Interviewer: The target is a TIGR01244 family protein from Sphingomonadales: MTICKHLSPNLAVRPQLGPAEIGELAAQGFKGIINARPDDEEPGQPKSSELEAEANRHGLAYTHIPVIPGQATPDDGIRFAEALRQCDGKVISFCRSGARAASLWELAGKPQ

The starting nanobody, numbered sequentially along its chain, is: QVQLQESGGGLVQPGGSLRLSCAASGSISSYLFVGWYRQPPGKQREWVATINNVDLLFYADSVKGRFAISRDNAKNTVYLQMNDLKPEDTAVYYCNAQNLRTGSWGQGTQVTVSS

Computed backbone of the complex, before any changes:
């Protein structure tokens, strides 16, 4: 069961997802994934490249915007806003807990 | 495309304060980000502070608690209040107005913090 929070009609945020969950997200109608987590933050963490490959297999857009906690920059906000604009549908974003993904949304001006 | 002009730079002792101003030729309220960058001697330009289009404020870790960004939309002006200045704050400070596709930069104003 995926625990997520809906920040807008087109954006949900959640804790770290695994490759096996990506097919479920596609079935639920998500069209894109934004990974806000740097690779190698903890043992056993799926690589972004691994998640991207699985997203591609299911036709989901995938963007990696790695953010160190508390250190998002305007460039990260631009990338986040652009990733949302380019998806025709619902997007889910994640990091370890979802907090960085939510912070990127705020930095980007809380796009709908 | 808006034009930006910085002012208020100068020489200041460590622990001192300066207020930078950035005058814009037109409205800056519609830009996604308006803010400040700086380029220390011999280093790459780095981000300092930003106001986004929903009036949230963001700061680089190195300046949190010492710098305050603000703007006056009626005057099309952005400010950077810099307190407790340190030698590592020495840089050319640039104003920037940025949207998703394009941005405008000022010419910069020098800030030198020297004992």
């Amino acid at each position: 069961m995926t625990i997520c929070k809906h920040l807008s009609p087109n954006l949900a945020v959640r804790p770290q997802l695994g490759p096996a969950e990506i097919g479920e997200l596609a079935a639920q109608g998500f069209k894109g994934i934004i990974n806000a987590r740097p690779d190698d933050e903890e043992p056993g963490q799926p690589k972004s490249s691994e998640l991207e490959a699985e997203a591609n297999r299911h036709g989901l857009a995938y963007t990696h915007i790695p953010v160190i906690p508390g250190q998002a920059t305007p460039d990260d906000g631009i990338r986040f806003a652009e990733a949302l604009r380019q998806c025709d549908g619902k997007v889910i974003s994640f990091c370890r807990s979802g907090a960085r993904a939510a912070s990127l949304w705020e930095l980007a001006g809380k796009p709908q | 495309q808006v034009q930006l002009q910085e002012s208020g730079g100068g020489l200041v002792q460590p622990g001192g304060s300066l207020r930078l101003s950035c005058a814009a030729s037109g409205s800056i309220s519609s830009y996604l980000f308006v803010g400040w960058y700086r380029q220390p001697p011999g280093k790459q330009r780095e981000w300092v502070a930003t106001i986004n289009n929903v009036d949230l404020l963001f700061y680089a870790d190195s300046v949190k608690g010492r710098f305050a960004i603000s703007r006056d939309n009626a005057k099309n002006t952005v400010y950077l209040q810099m307190n407790d200045l340190k030698p590592e704050d020495t840089a050319v400070y640039y104003c920037n107005a940025q949207n998703l596709r394009t941005g405008s930069w000022g010419q910069g104003t020098q800030v030198t913090v020297s004992s």

Designer: All structures and binding effects here are predicted by computation, not measured experimentally.

Interviewer: The first variant changes the binder's leucine 32 to lysine in CDR1 and valine 54 to phenylalanine in CDR2. The originals touch target Ala108 and Gly109, respectively. What happens?

Designer: The pair is predicted to impair binding severely, leaving no reliable pose. Charge at 32 or bulk at 54 could be responsible.

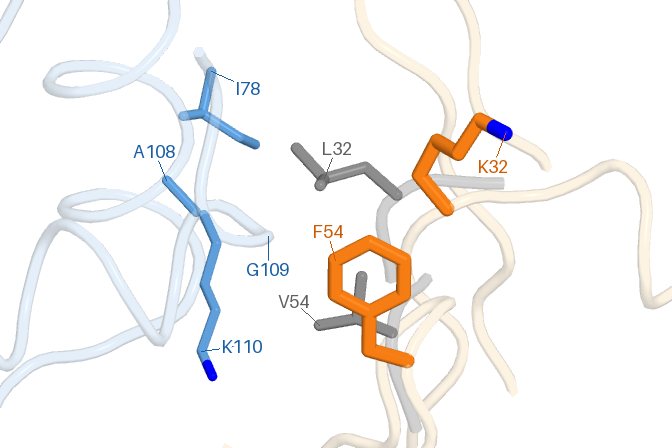
Leucine 32 to lysine and valine 54 to phenylalanine, overlaid on the earlier pose near target Ala108 and Gly109, with old side chains gray, new ones orange and target residues blue. In every panel, a dashed line is a polar contact in that particular model; some don't hold up in repeat predictions, and the text doesn't count them.

Interviewer: What about threonine 50 to histidine with valine 54 to glutamine? These CDR2 residues contact target Pro74 and Gly109.

Designer: Together they are predicted to diminish binding. His50 adds target Leu107 and Gln54 adds target Lys110, but the binder's Gln98 loses target Ile78. Larger polar groups may shift the fit.

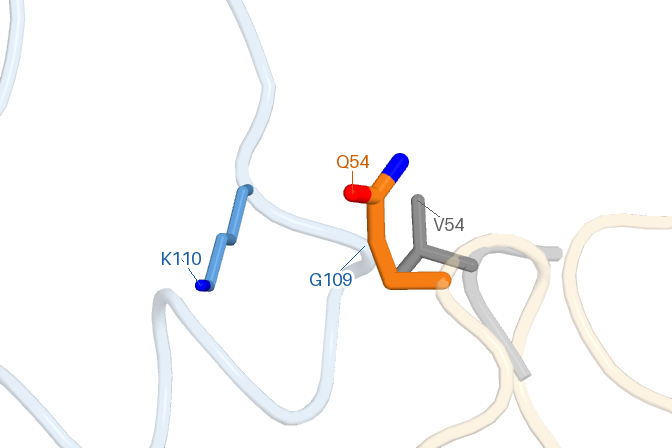
Valine 54 to glutamine beside target Gly109 and Lys110.

Interviewer: And leucine 32 to glycine, removing the side chain that meets target Ala108?

Designer: That is predicted to impair binding greatly, and the pose becomes uncertain. Glycine probably sacrifices hydrophobic packing and loosens the loop.

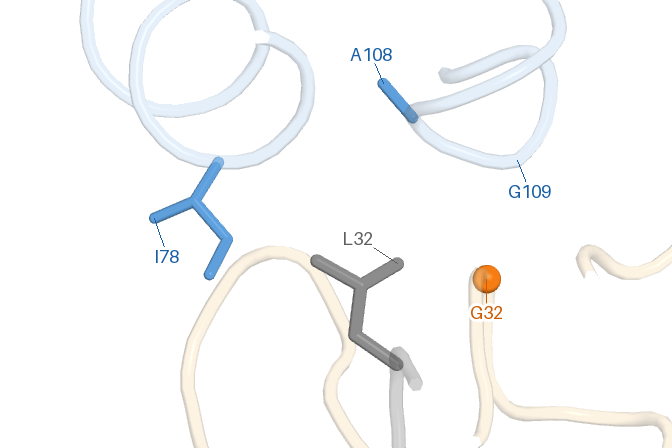
Leucine 32 to glycine near target Ile78 and Ala108.

Interviewer: Next come leucine 56 to alanine in CDR2 and leucine 100 to glutamine in CDR3. They rest against target Glu106 and Ile78, respectively.

Designer: This variant is predicted to diminish binding sharply, with no dependable pose. Both mutations remove nonpolar surface, so either could matter.

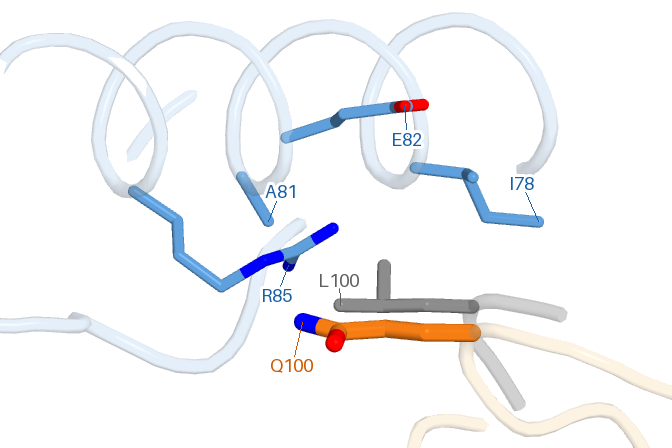
Leucine 100 to glutamine near target Ile78, Ala81, Glu82 and Arg85.

Interviewer: How does leucine 56 to isoleucine fare, at that same contact with target Glu106?

Designer: It is predicted to impair binding severely. Ile56 still touches Glu106, so the contacts don't explain it. Branching nearer the backbone may fit poorly.

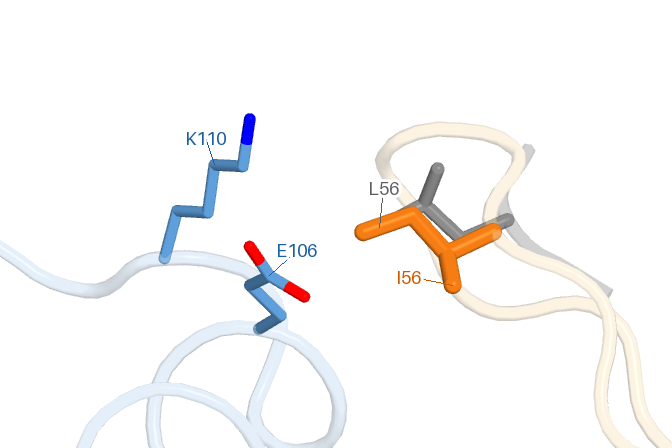
Leucine 56 to isoleucine beside target Glu106 and Lys110.

Interviewer: What of valine 54 to isoleucine, where valine lies against target Gly109?

Designer: This is predicted to improve binding, and it becomes the working design. Ile54 keeps Gly109 and reaches target Lys110. The earlier glutamine reached it too, though alongside another mutation, so the benefit may lie in extending valine's branched, nonpolar shape.

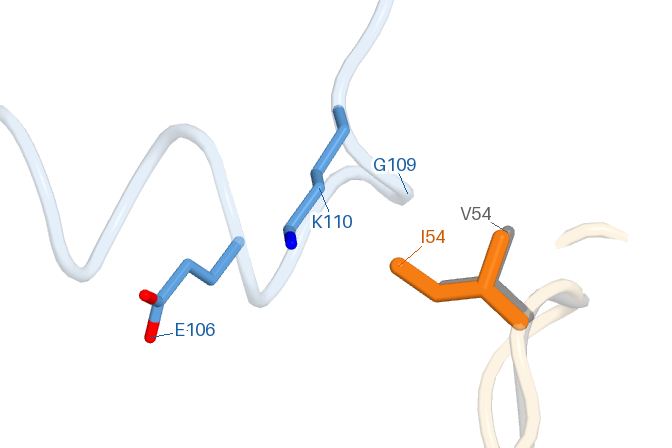
Valine 54 to isoleucine near target Gly109 and Lys110.

Interviewer: In CDR3, the binder's Gln98 leans on target Ile78. What does glutamine 98 to arginine do?

Designer: Predicted binding is about the same, so glutamine stays. Arg98 forms a salt bridge with target Asp75 but gives up Ile78, and the two effects may cancel.

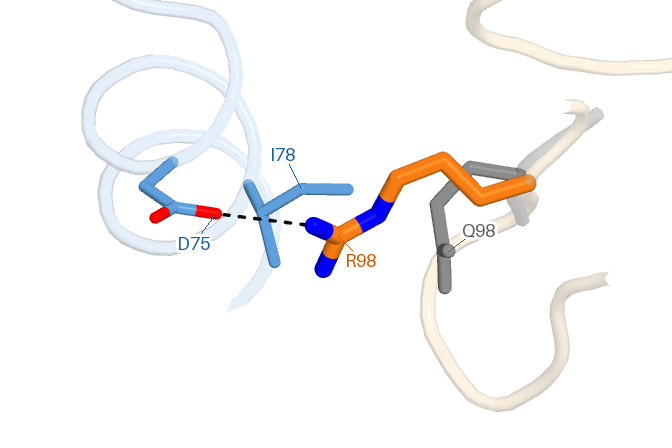
Glutamine 98 to arginine beside target Asp75 and Ile78.

Interviewer: Suppose the contact with target Ala108 changes through leucine 32 to tyrosine?

Designer: The mutation is predicted to diminish binding greatly, and no convincing pose emerges. With glycine also disfavored, the site seems to need a medium-sized nonpolar group.

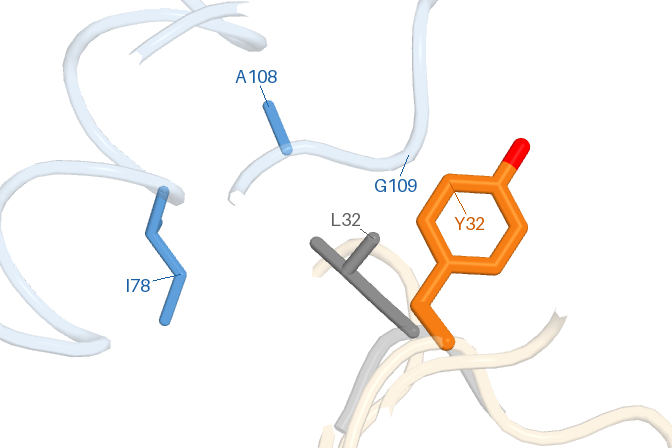
Leucine 32 to tyrosine, overlaid on the earlier pose near target Ile78 and Ala108.

Interviewer: What about glycine 103 to asparagine, at a CDR3 position with no consistent target contact?

Designer: It is predicted to boost binding and joins the working design. Asn103 makes no consistent contact either, but the binder's Phe33 settles against target Gly77, and its Leu100 gains target Glu82. Replacing a flexible glycine may steady the loop.

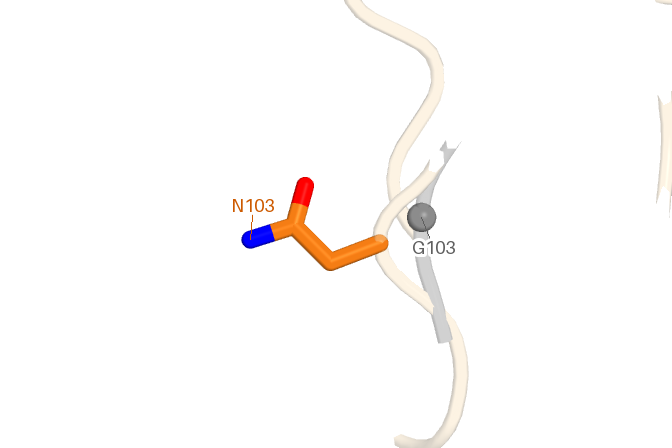
Glycine 103 to asparagine, with no target residue close enough to draw.

Interviewer: The binder's Phe33, in CDR1, contacts target Pro74, Gly77, Ile78 and Leu107. And phenylalanine 33 to isoleucine?

Designer: That is predicted to impair binding drastically, without a trustworthy pose. Isoleucine is hydrophobic too, but probably cannot span this patch as the flat ring does.

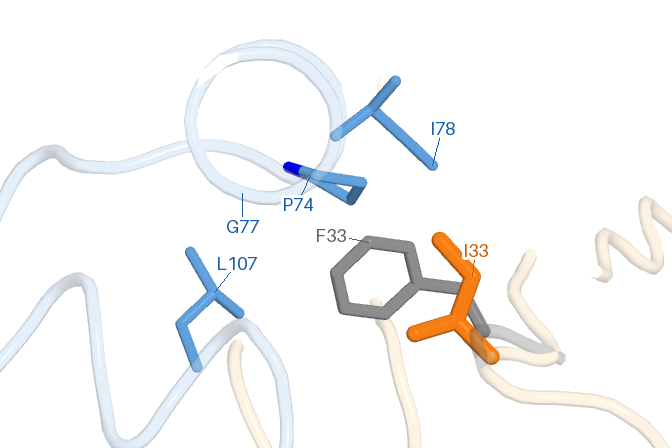
Phenylalanine 33 to isoleucine, overlaid on the earlier pose near target Pro74, Gly77, Ile78 and Leu107.

Interviewer: Now glutamine 98 to arginine comes with asparagine 99 to aspartate. Gln98 touches target Ile78, while Asn99 only grazes it.

Designer: The combination is predicted to improve binding, and both enter the working design. Arg98 now pairs with target Asp75 while keeping Ile78, which Asp99 still just brushes. Aspartate may help orient the loop, but it never appears alone, and Asn103 is new since the earlier arginine variant.

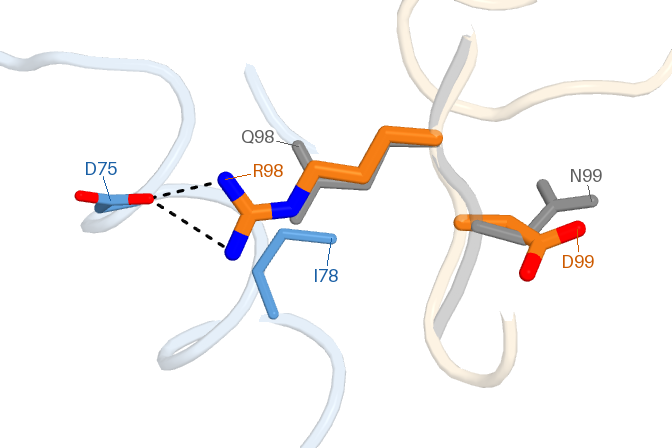
Glutamine 98 to arginine and asparagine 99 to aspartate near target Asp75 and Ile78.

Interviewer: What about leucine 32 to lysine with isoleucine 54 to glutamate? Leu32 meets target Ala108, and Ile54 meets target Gly109 and Lys110.

Designer: They are predicted to diminish binding heavily, leaving the pose unresolved. Both put charges at nonpolar contacts, which nearby Lys110 apparently cannot offset. Their separate effects are unknown.

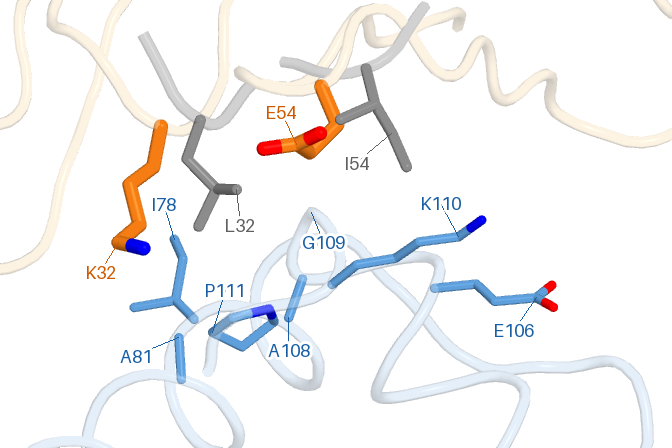
Leucine 32 to lysine and isoleucine 54 to glutamate near target Ala108, Gly109 and Lys110.

Interviewer: In CDR2, the binder's Asn52 hydrogen-bonds to the backbone of target Glu106 and Leu107. How does asparagine 52 to threonine do?

Designer: It is predicted to impair binding severely, and no reliable pose remains. Threonine's shorter reach and single hydroxyl probably cannot replace the amide's bonds.

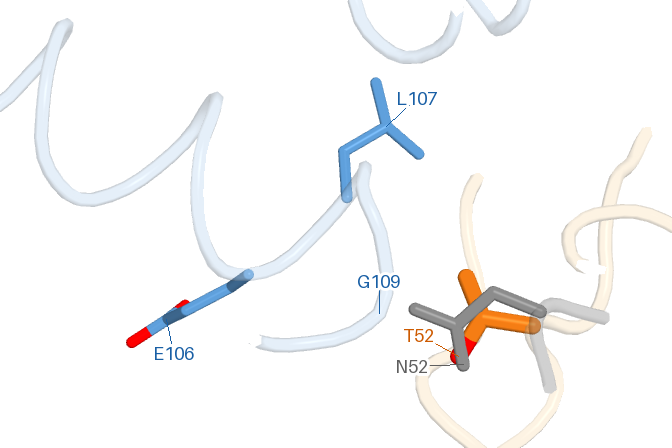
Asparagine 52 to threonine near target Glu106 and Leu107.

Interviewer: And phenylalanine 58 to threonine, replacing a CDR2 ring that sits on target Leu107?

Designer: Predicted binding hardly changes, and the working design keeps phenylalanine. Thr58 scarcely reaches Leu107, but the binder's Leu56 picks up that contact, perhaps compensating.

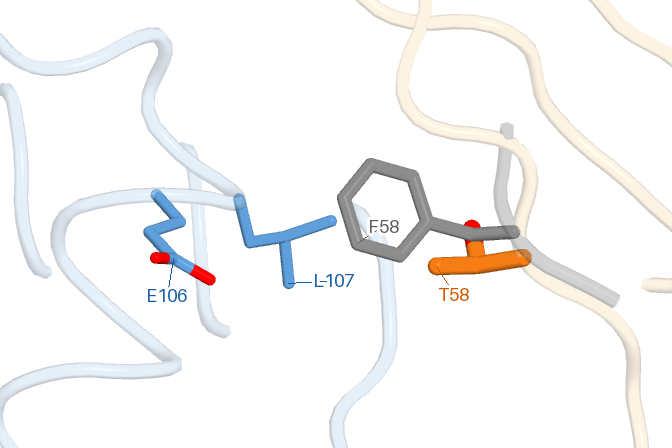
Phenylalanine 58 to threonine near target Glu106 and Leu107.

Interviewer: Take phenylalanine 33 to tryptophan with arginine 98 to histidine. Phe33 covers the target's Pro74 and Leu107 patch, and Arg98 contacts target Asp75 and Ile78.

Designer: This pair is predicted to diminish binding greatly, with no credible pose. Tryptophan may crowd the patch, while the shorter, mostly neutral histidine is unlikely to preserve the salt bridge.

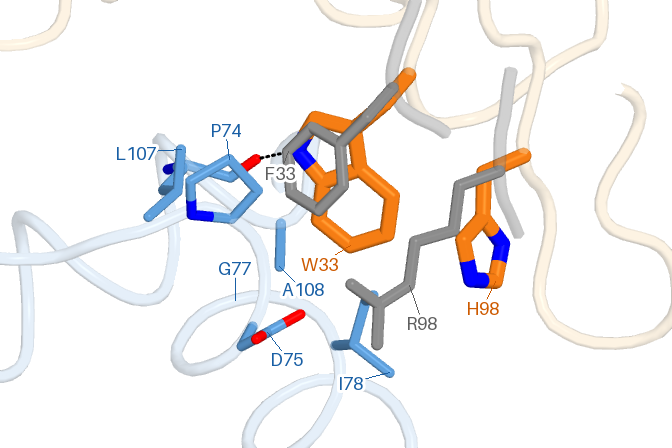
Phenylalanine 33 to tryptophan and arginine 98 to histidine near target Pro74, Asp75, Ile78 and Leu107.

Interviewer: What does aspartate 99 to valine do, where aspartate just skims target Ile78?

Designer: It is predicted to impair binding sharply, and the pose becomes uncertain. So faint a contact doesn't explain that. Asparagine and aspartate may both support a loop shape that valine resists.

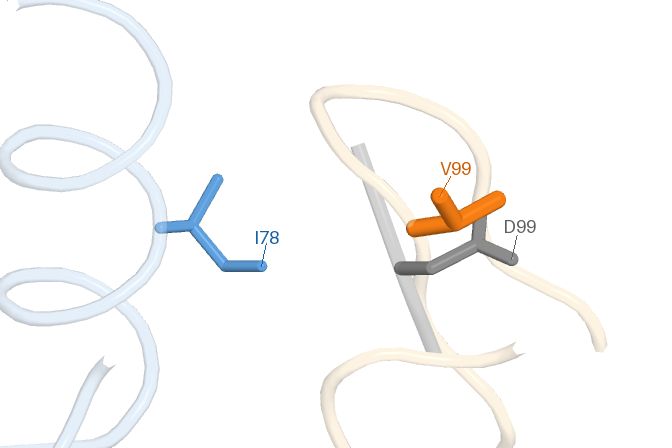
Aspartate 99 to valine near target Ile78.

Interviewer: How about phenylalanine 33 to tyrosine with arginine 98 to tyrosine? Both originals touch target Ile78, with Phe33 also on Pro74, Gly77 and Leu107, and Arg98 on Asp75.

Designer: Together they are predicted to diminish binding severely. Tyr33 hydrogen-bonds to the backbone of target Pro74 and Leu107 but loses Gly77. Tyr98 keeps Ile78 without the salt bridge, and the binder's Leu100 loses Ile78. The new bonds apparently don't repay these losses.

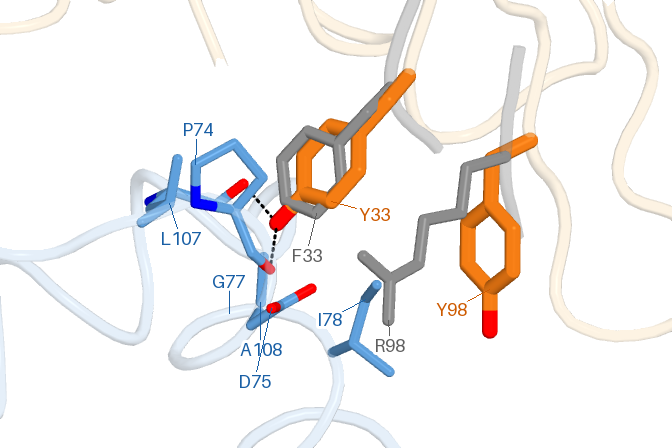
Phenylalanine 33 to tyrosine and arginine 98 to tyrosine near target Pro74, Asp75, Ile78 and Leu107.

Interviewer: And phenylalanine 33 to tryptophan alone, on that same target patch?

Designer: This is predicted to impair binding greatly. Trp33 keeps target Pro74, Gly77 and Ile78, and trades packing on Leu107 for a bond to its backbone. The binder's Leu100 again loses Ile78, suggesting that a larger ring disturbs neighboring packing.

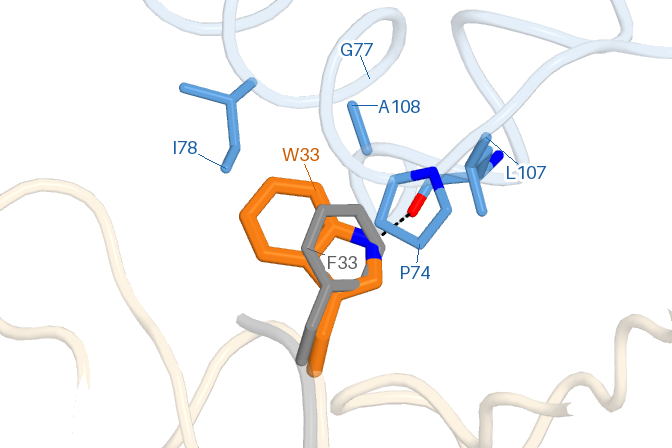
Phenylalanine 33 to tryptophan near target Pro74, Gly77, Ile78 and Leu107.

Interviewer: What about arginine 98 to asparagine, at the contacts with target Asp75 and Ile78?

Designer: The change is predicted to diminish binding steeply. Asn98 loses the salt bridge and hardly reaches Ile78, so length and charge probably both matter.

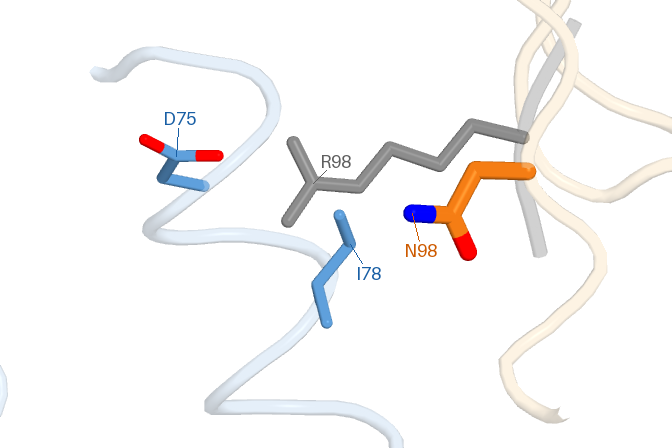
Arginine 98 to asparagine near target Asp75 and Ile78.

Interviewer: Which design comes out best overall?

Designer: The working design, carrying valine 54 to isoleucine, glutamine 98 to arginine, asparagine 99 to aspartate and glycine 103 to asparagine. It is predicted to improve binding greatly over the start, with a confidently modelled interface. Its sequence is: QVQLQESGGGLVQPGGSLRLSCAASGSISSYLFVGWYRQPPGKQREWVATINNIDLLFYADSVKGRFAISRDNAKNTVYLQMNDLKPEDTAVYYCNARDLRTNSWGQGTQVTVSS

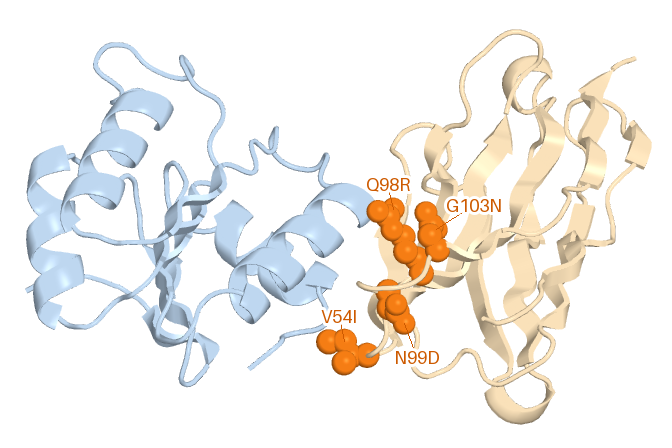
The final complex, with the target pale blue, the binder pale orange and side chains that differ from the start as orange spheres.

Interviewer: What does this target want from a binder?

Designer: The predictions favor closely fitted nonpolar packing with a few polar anchors. The binder's Phe33 covers target Pro74, Gly77, Ile78 and Leu107, with framework Trp47 and CDR2 Thr50 also on Pro74. Leu32 suits target Ala108, Ile54 suits Gly109 and Lys110, and Leu56 suits Glu106. Leu100 lies along the target helix from Ile78 to Arg85.

For anchors, they favor the binder's Asn52 against the target backbone, and Arg98 reaching both target Asp75 and Ile78. Asp99 and Asn103 seem to act indirectly, while position 58 tolerates a smaller residue.

They disfavor resizing the side chains at 32 or 33, shortening those at 52 or 98, and branching near the backbone at 56 or 99. Charges at 32 and 54 also look unfavorable, though only paired mutations support that.